Designing a minibinder against an N-terminal E2 ubiquitin-conjugating enzyme

The surface this binder covers lies near the start of the target, a eukaryotic N-terminal E2 ubiquitin-conjugating enzyme. It consists of one face of the first helix, together with the strand, short helical stretch and loops that follow.

Target sequence: MSNTMEKRLQKELMKLVSEPPAGVTFDSESADSKLTLWKVKVVGAKDTLYDGESFILQFKFTPKYPFESPQVIFIGPNIPVHPHIYSNGHICLSILTDDWSPALSVQAVCLSIVSMLSSCKKKVRPPDNVVYVSTCSKNPKKTNWYYHDDSQS

The binder is a 65-residue miniprotein that meets this surface with two helices.

Starting binder sequence: NKKREKKIKEAKLMLKMLKKYFKQFFKMLEESGSGLDNEDDRELYFMFIKVITKYQEKLNKLENQ

Modelled complex:
């Protein structure tokens, strides 16, 4: 990790701590010396479907940050039920992938995630949740001795 | 009192972390030799001062109740 990346992460930390989005709290105990793994507590906003619920959001930064997006997932025992959040904590949000920009920040990502939770009308998993979680986290080649026919397509 | 003591502990942990990162930042400035000539470095310096001051004042309030 370069000094430039470290200073960028320090600046983002100062901004998050001084001006946190509502319901967002940095976990100071989780911070490493290089700031490459962050944990952030997210509390659901009042009068939303997530009112009073508490979640843990994890940021992992690669050496190419901020030119690559951070890996951002929910972790721990409480993963929000949402049409864009998979049961393994993976988040379908365009700014984490194709719409990432070095002008974005941890604060902006946290704000976007809180906004996504606050706008939710129905607590359901994504329609492809079972398939996604099976193929993403584990895709064991099915050793299927009973169905292994050489004539199969 | 339990809540007050928890808040004191949290503020102390936050200050310890902030001061550690501030020291690392200063070491990077010394190694570069530029000091605070760079506008981005100057901005980060004052951000550290602002945040550390905020938590020091918070801790002082909690300890004087």
């Amino acid at each position: 990790m370069s000094n430039t990346m470290e200073k960028r992460l320090q600046k983002e930390l100062m901004k998050l701590v001084s001006e946190p989005p509502a319901g967002v709290t940095f976990d100071s105990e989780s911070a490493d010396s290089k700031l490459t793994l962050w944990k952030v507590k997210v509390v659901g906003a009042k009068d939303t479907l997530y009112d009073g619920e508490s979640f843990i959001l994890q940021f992992k930064f690669t050496p190419k940050y901020p030119f690559e997006s951070p890996q951002v997932i929910f972790i721990g025992p409480n993963i929000p039920v949402h049409p864009h959040i998979y049961s393994n904590g993976h988040i379908c949000l365009s700014i984490l992938t194709d719409d990432w920009s070095p002008a974005l920040s941890v604060q902006a990502v946290c704000l976007s995630i809180v906004s996504m939770l606050s706008s939710c009308k129905k607590k359901v998993r994504p329609p492809d949740n079972v398939v996604y979680v099976s193929t993403c986290s584990k895709n064991p080649k099915k050793t299927n001795w009973y169905y292994h026919d050489d004539s199969q397509s | 009192n339990k809540k007050r003591e928890k808040k004191i502990k949290e503020a102390k942990l936050m200050l310890k972390m902030l001061k550690k990162y501030f020291k690392q930042f200063f070491k990077m400035l010394e190694e570069s030799g530029s000091g605070l000539d760079n506008e981005d470095d100057r901005e980060l310096y004052f951000m550290f001062i602002k945040v550390i001051t905020k938590y020091q004042e918070k801790l002082n309030k909690l300890e004087n109740q």

The target helix begins with a polar stretch of Asn3, Glu6, Lys7, Gln10 and Lys11, then turns greasier at Leu13, Met14 and Val17. Beside it lie the target's Phe26 and a loop running from Asp32 to Leu35. The binder's first helix reaches both the target helix and these neighbors, while its second follows the target helix from Lys7 to Val17.

All structures and binding effects described here are computed, not measured. Each variant is built on the incumbent, the best design so far, and compared with it. Swaps are always in the binder.

1. Swapping Lys27 to Asn and Val51 to Met is predicted to impair binding. Position 27, on the first helix, has no lasting contact with the target in either form. On the second helix, Val51 rests against the target's Met14, and the longer methionine also reaches Val17 and Ser18, while binder Lys20 loses touch with target Ser33. Wider reach evidently does not guarantee a better design, although the cost cannot be assigned to either swap. The starting design remains the incumbent.

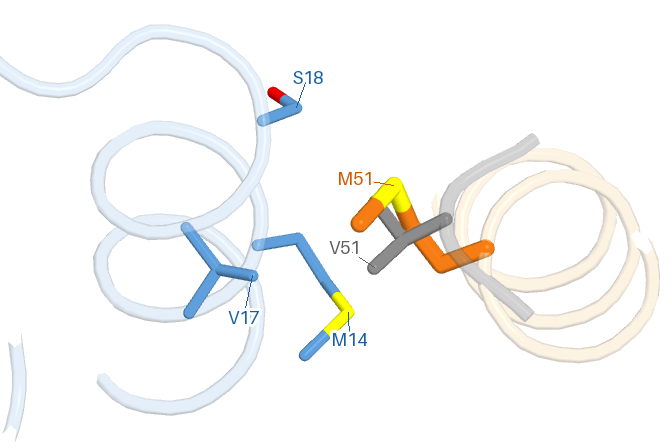
Val51 to Met beside target Met14, Val17 and Ser18, with the old side chain in gray, the new one in orange and target residues in blue. These views use one predicted model apiece and draw its polar contacts as dashes; the description keeps to bonds found in a majority of the models.

2. With Ser32 changed to Glu, computed binding goes up. The serine, on the first helix, makes no consistent contact. Glutamate forms a hydrogen bond with the target's Asn3 and a salt bridge with its Lys7. The likely explanation is that a longer, negatively charged side chain can span the gap to an amide donor and a positive charge. This variant becomes the incumbent, and Glu32 is carried forward.

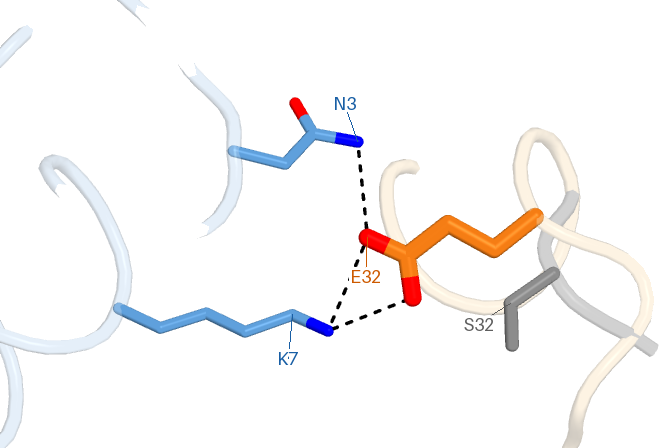
Ser32 to Glu, with target Asn3 and Lys7.

3. Phe25 to Val together with Glu43 to Asp gives a much poorer predicted binder. The phenylalanine on the first helix lies against the target's Lys7, whereas valine touches Gln10 instead. Binder Tyr21 also trades its backbone hydrogen bond with Gln10 for simple packing. On the second helix, Asp43 preserves the salt bridge to target Lys11. The visible disruption centers on position 25, but the shorter acid may contribute too. Neither swap is kept.

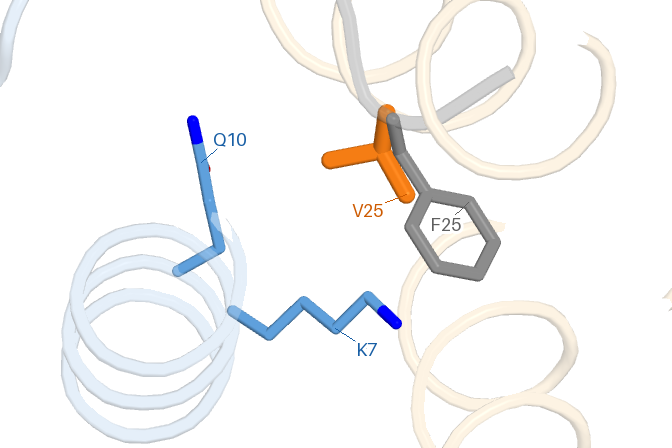
Phe25 to Val, with target Lys7 and Gln10.

4. Changing Met28 to Tyr and Asp41 to Glu is predicted to diminish binding sharply. In the incumbent, Met28 nestles among the target's Asn3, Glu6 and Lys7, and Asp41 on the second helix pairs with that same lysine. The variant docks differently, and neither new residue holds a contact. A rigid ring may fit badly where a flexible methionine sat, or the longer acid may misplace its charge. The incumbent stands.

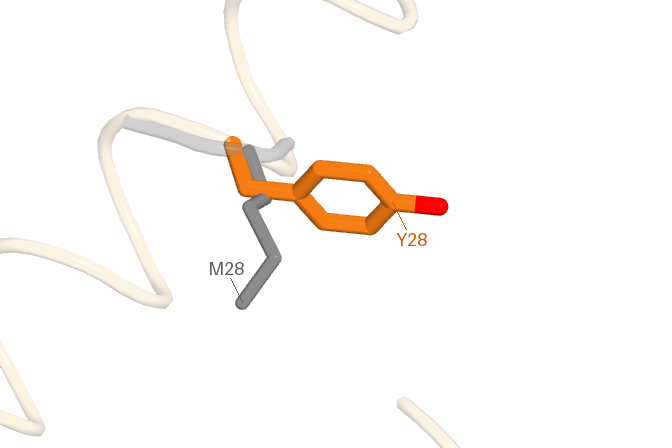
Met28 to Tyr, with the old binder laid onto the new pose and no target residue near enough to draw.

5. The variant with Leu18 changed to Tyr is predicted to bind far worse. Both side chains touch the target's Met14 from the first helix, so the changes show up elsewhere: binder Met17 and Tyr21 lose target Ala31, and binder Tyr55 loses target Val17. One possibility is that tyrosine's polar hydroxyl is hard to accommodate in this greasy region and nudges its neighbors away. The swap is dropped.

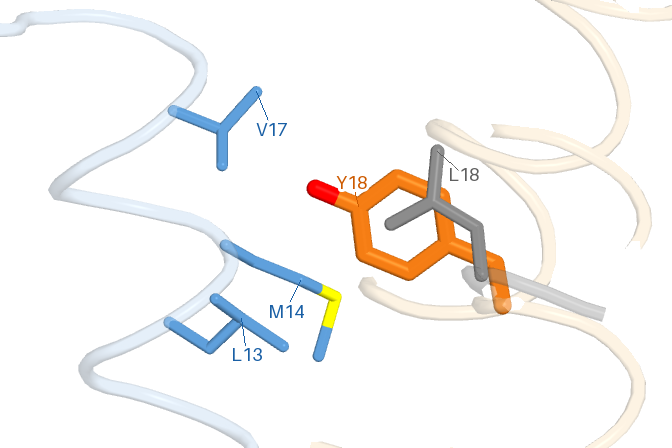
Leu18 to Tyr, with target Leu13, Met14 and Val17.

6. When Lys20 and Phe25 both become Asn, computed binding falls steeply. Lys20 originally touches Ser33 in the target's loop, and Phe25 lies along target Lys7. The variant cannot be placed on the target with confidence, so its contacts cannot be interpreted. Asparagine offers little nonpolar surface and is a weak helix former, and either property could matter when it appears twice in one helix. The incumbent is unchanged.

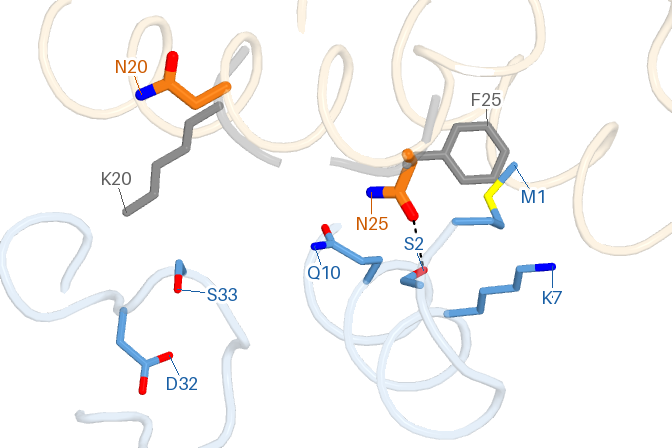
Lys20 to Asn and Phe25 to Asn, with target residues including Lys7, Gln10, Asp32 and Ser33.

7. Tyr21 to Thr, paired with Leu44 to Lys, is predicted to impair binding severely. Tyr21 normally touches the target's Leu13, Ala31 and Leu35 and makes backbone hydrogen bonds involving Gln10 and Asp32. Leu44, on the second helix, covers target Lys7, Gln10 and Lys11. The binder now adopts another pose, with neither replacement engaged. Threonine is probably too short to do the ring's job, and lysine brings positive charge toward the target's own lysines, but the two effects cannot be separated. Both swaps are discarded.

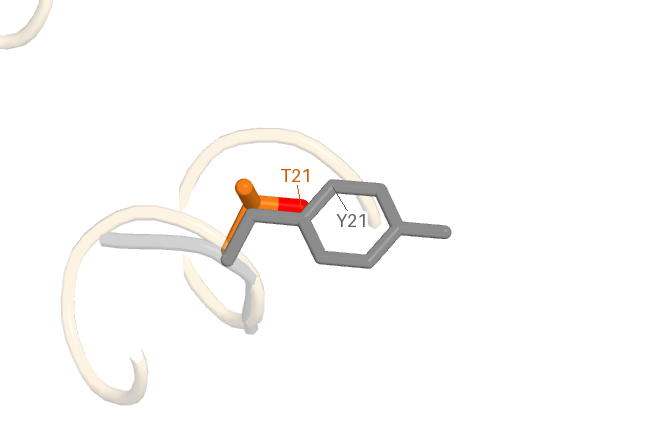
Tyr21 to Thr, with the old binder superimposed on the new pose and no target residue close enough to show.

8. On its own, Phe25 to Val makes a poorer predicted binder. As in variant 3, the contact shifts from target Lys7 to Gln10, and binder Tyr21 loses its backbone hydrogen bond with Gln10. A small, branched side chain apparently cannot replace the ring here. The drop is milder than in variant 3, which suggests that Asp43 added to the damage there despite keeping its salt bridge. Phe25 stays.

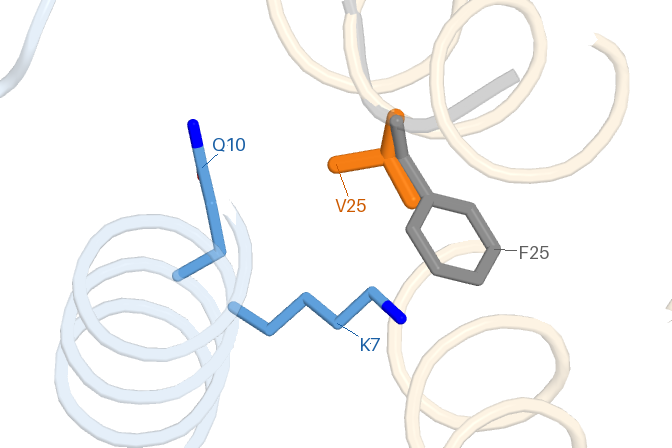
Phe25 to Val as a single swap, with target Lys7 and Gln10.

9. Replacing Leu44 with Tyr sends computed binding far down. Leucine contacts the target's Lys7, Gln10 and Lys11, while tyrosine keeps Lys11 and moves toward Met14. Binder Gln24 and Phe25 find new partners, but Tyr21 loses its hydrogen bond with target Gln10 and Glu32 its bond with target Asn3. Such widespread rearrangement suggests that the ring is too large for this spot. Leu44 is retained.

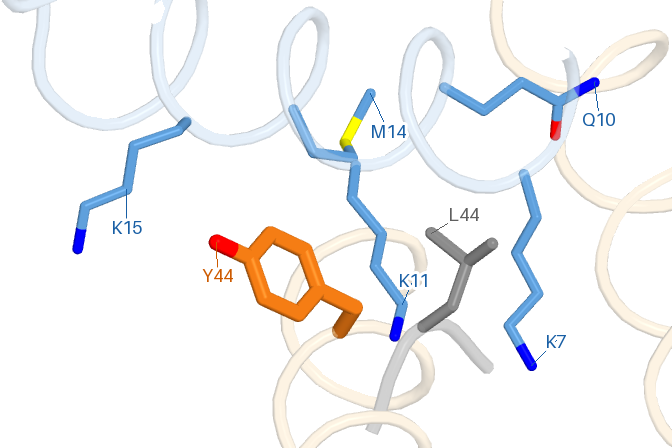
Leu44 to Tyr, with target Lys7, Gln10, Lys11, Met14 and Lys15.

10. Lys20 to Leu leaves predicted binding about the same. The leucine gives up the contact with target Ser33, and binder Tyr21 slips away from target Ala31. Neither contact seems to matter much. This points toward Phe25 as the more important loss in variant 6, though asparagine at position 20 is not tested alone. The incumbent keeps its lysine.

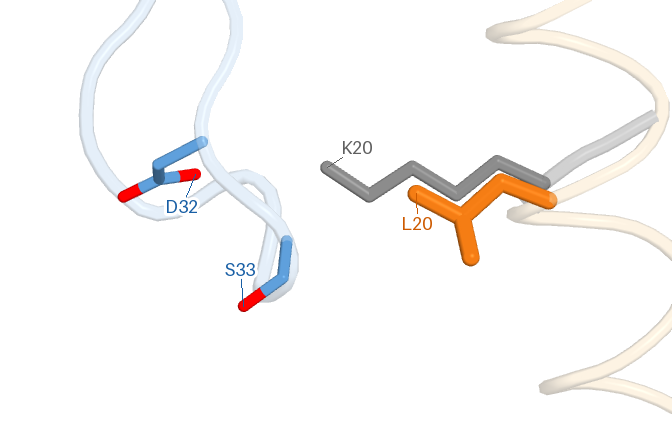
Lys20 to Leu, with target Asp32 and Ser33.

11. A variant combining Glu43 to Asp and Leu44 to Ala is predicted to bind worse. Asp43 still pairs with the target's Lys11, but alanine reaches only that lysine, giving up Lys7 and Gln10. Binder Leu18 also loses target Met14, and Tyr21 loses target Ala31. A gap left by the small alanine is a plausible cause, although Asp43 may share the blame. Neither swap goes forward.

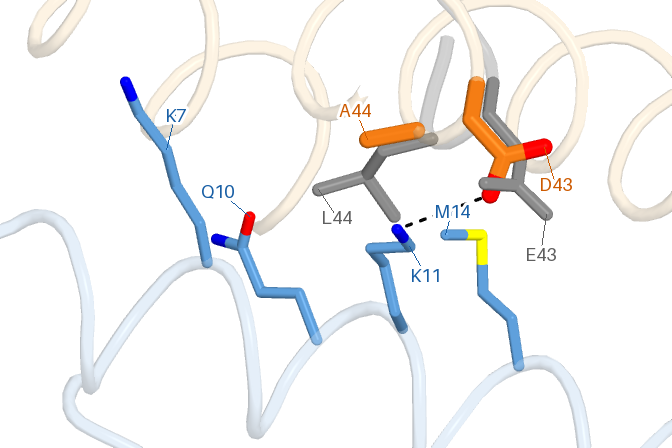
Leu44 to Ala and Glu43 to Asp, with target Lys7, Gln10, Lys11 and Met14.

12. Leu18 to Phe with Gln24 to Arg is predicted to boost binding. Phenylalanine keeps the contact with target Met14 and adds Val17. Position 24, also on the first helix, exchanges a hydrogen bond to the backbone of target Ser33 for packing and a salt bridge with target Glu6. Nearby contacts shift too: binder Met14 gains target Phe26, for example, while binder Leu13 loses target Glu29. Either swap could supply the gain. Since a ring fits at position 18 here, the hydroxyl looks the likelier problem in variant 5. Both swaps enter the new incumbent.

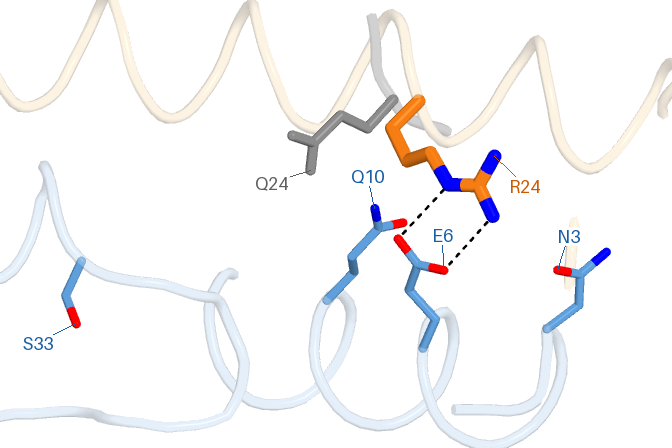
Gln24 to Arg, with target Asn3, Glu6, Gln10 and Ser33.

13. Swapping Lys9 to Arg and Lys54 to Arg has no appreciable effect on computed binding. Position 9, on the first helix, stays clear of the target. Lys54, on the second, only grazes target Val17 and Ser18, and arginine forms a hydrogen bond to the Ser18 backbone. An exposed bond at the rim may be worth little because water can serve as a partner just as well. The incumbent holds.

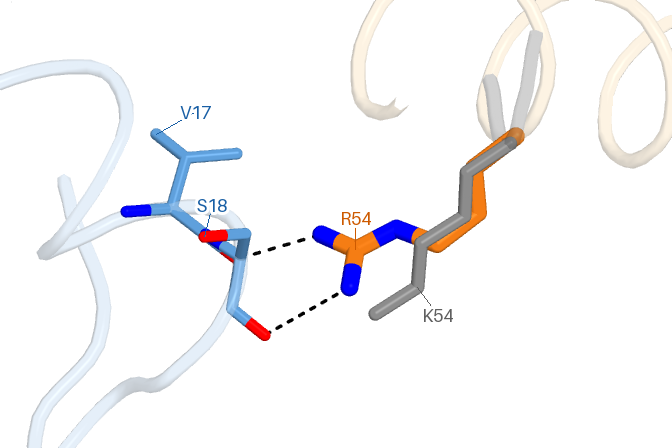
Lys54 to Arg, with target Val17 and Ser18.

14. With Phe48 changed to His and Lys54 to Arg, predicted binding stays level. Histidine, on the second helix, keeps phenylalanine's contacts with the target's Gln10 and Met14 and adds a hydrogen bond to Gln10. Binder Phe18 gains target Leu13, Leu44 loses target Gln10, and Arg54 merely brushes target Ser18. These gains and losses may roughly cancel. Neither swap is adopted.

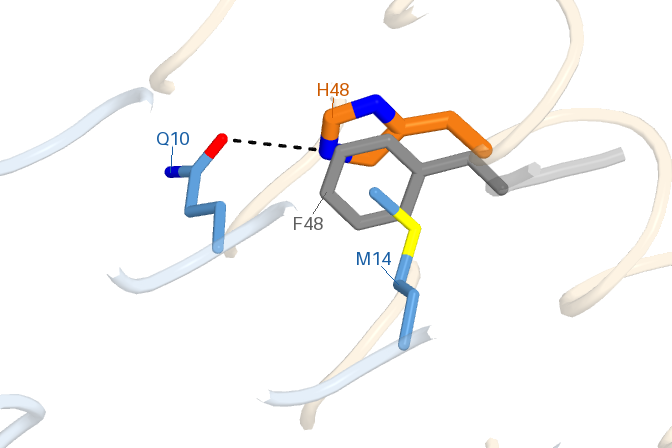
Phe48 to His, with target Gln10 and Met14.

15. Tyr21 to Met plus Glu32 to Trp is predicted to diminish binding greatly. Methionine still touches the target's Gln10 and Leu13, but loses Leu35 and the backbone hydrogen bonds that Tyr21 makes with Gln10 and Leu35 in this incumbent. Tryptophan leans against target Asn3 without glutamate's hydrogen bond or its salt bridge to Lys7, and binder Glu31 also loses its bond to Asn3. Both swaps trade polar links for packing, so either could be costly. The variant is set aside.

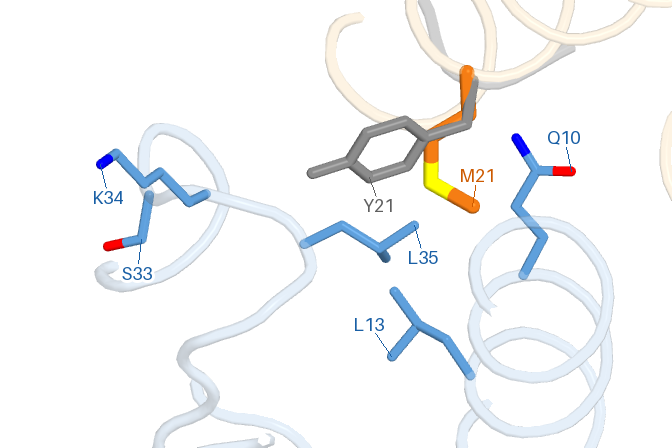
Tyr21 to Met, with target Gln10, Leu13, Ser33, Lys34 and Leu35.

16. Phe48 to His alone gives a comparable predicted binder. The histidine again hydrogen-bonds to target Gln10 and touches Met14, while binder Leu44 shifts from the first of these to the second. A position between an amide and a methionine seems to accept either a nonpolar ring or a polar one. Phe48 remains in the incumbent.

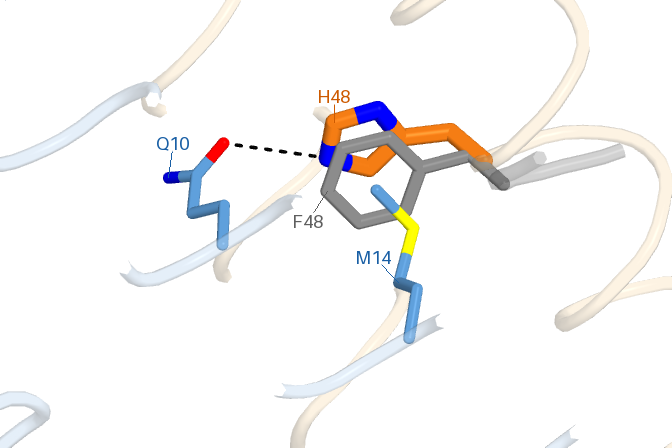
Phe48 to His as a single swap, with target Gln10 and Met14.

17. Changing Arg24 to Ser and Lys54 to Arg makes little difference to computed binding. Serine replaces the salt bridge to target Glu6 with a hydrogen bond, and Arg54 only skims target Ser18. Binder Phe25 regains target Lys7, while Glu31 loses its bond to target Asn3. The salt bridge therefore looks dispensable, which hints, without proving it, that Phe18 matters more in variant 12. The incumbent is retained.

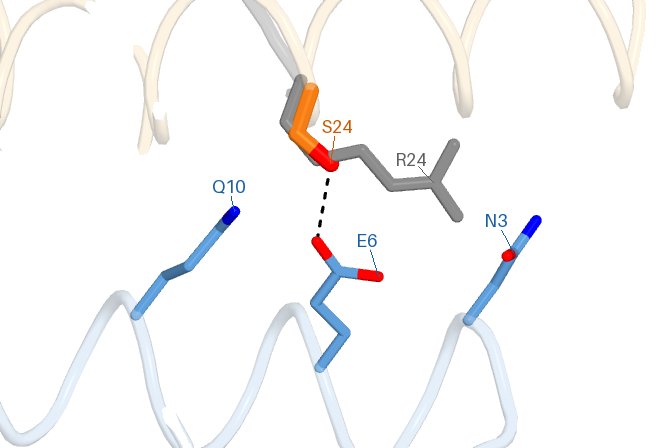
Arg24 to Ser, with target Asn3, Glu6 and Gln10.

18. The swap of Tyr55 to Phe is predicted to neither improve nor impair binding. Both rings sit against the target's Val17 from the second helix, so the hydroxyl appears unnecessary. A new salt bridge between binder Lys50 and target Glu19 brings no evident net benefit. Tyr55 stays.

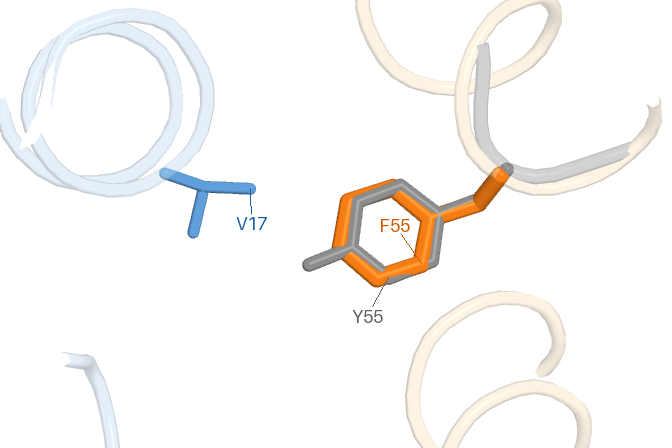
Tyr55 to Phe, with target Val17.

19. Lys54 to Arg by itself is predicted to bind about as well as the incumbent. Arginine touches target Ser18 and hydrogen-bonds to its backbone, where lysine makes only glancing contact. That bond comes and goes among the Arg54 variants with no change in outcome, suggesting that it contributes little. The swap is not kept.

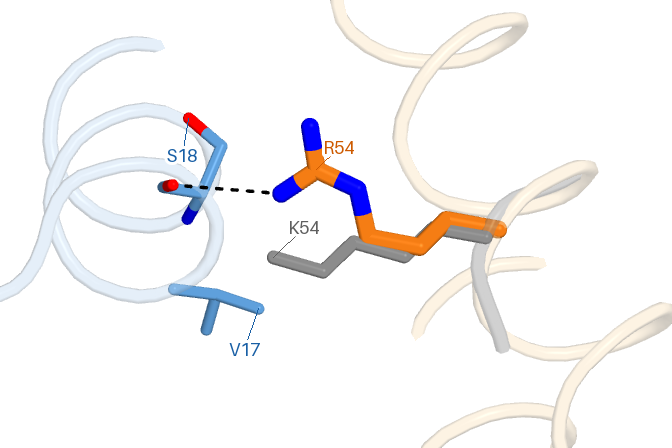
Lys54 to Arg as a single swap, with target Val17 and Ser18.

The best design overall is variant 12, which differs from the start by Leu18 to Phe, Gln24 to Arg and Ser32 to Glu. It is a far better predicted binder than the starting design, and its interface is modelled with confidence.

Final binder sequence: NKKREKKIKEAKLMLKMFKKYFKRFFKMLEEEGSGLDNEDDRELYFMFIKVITKYQEKLNKLENQ

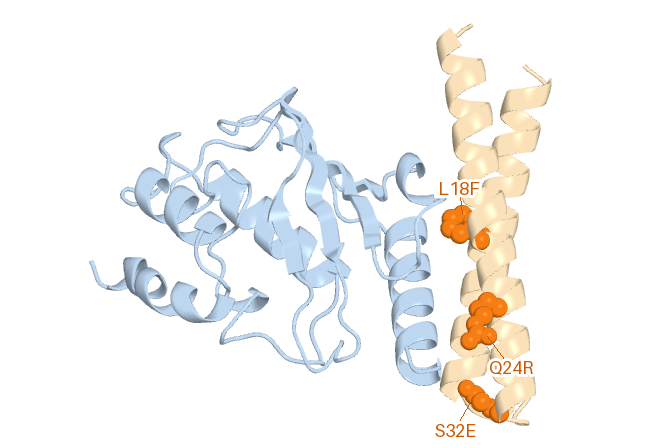
The final complex, with the target in pale blue, the binder in pale orange and the side chains that differ from the start as orange spheres.

Against this target, the predictions favor acidic side chains facing the lysines of its first helix. Binder Glu32 has the clearest support, reaching target Asn3 and Lys7, while binder Asp41 and Glu43 pair with Lys7 and Lys11 respectively. They also favor well-fitted nonpolar residues along that polar stretch, notably binder Phe25 and Leu44, with Met28 beside them. Farther along, binder Phe18 covers the target's Met14 and Val17, and binder Tyr21 ties the target helix to the Leu35 loop. The evidence for positions 18, 21, 28 and 41 rests partly or wholly on paired swaps.

The predictions leave more freedom elsewhere in the binder, accepting leucine at 20, serine at 24, histidine at 48, arginine at 54 and phenylalanine at 55, though without gain. They argue against tyrosine at 18 or 44 and valine at 25, and, less directly, against shortening Glu43, shrinking or charging Leu44, or removing the ring and hydroxyl of Tyr21.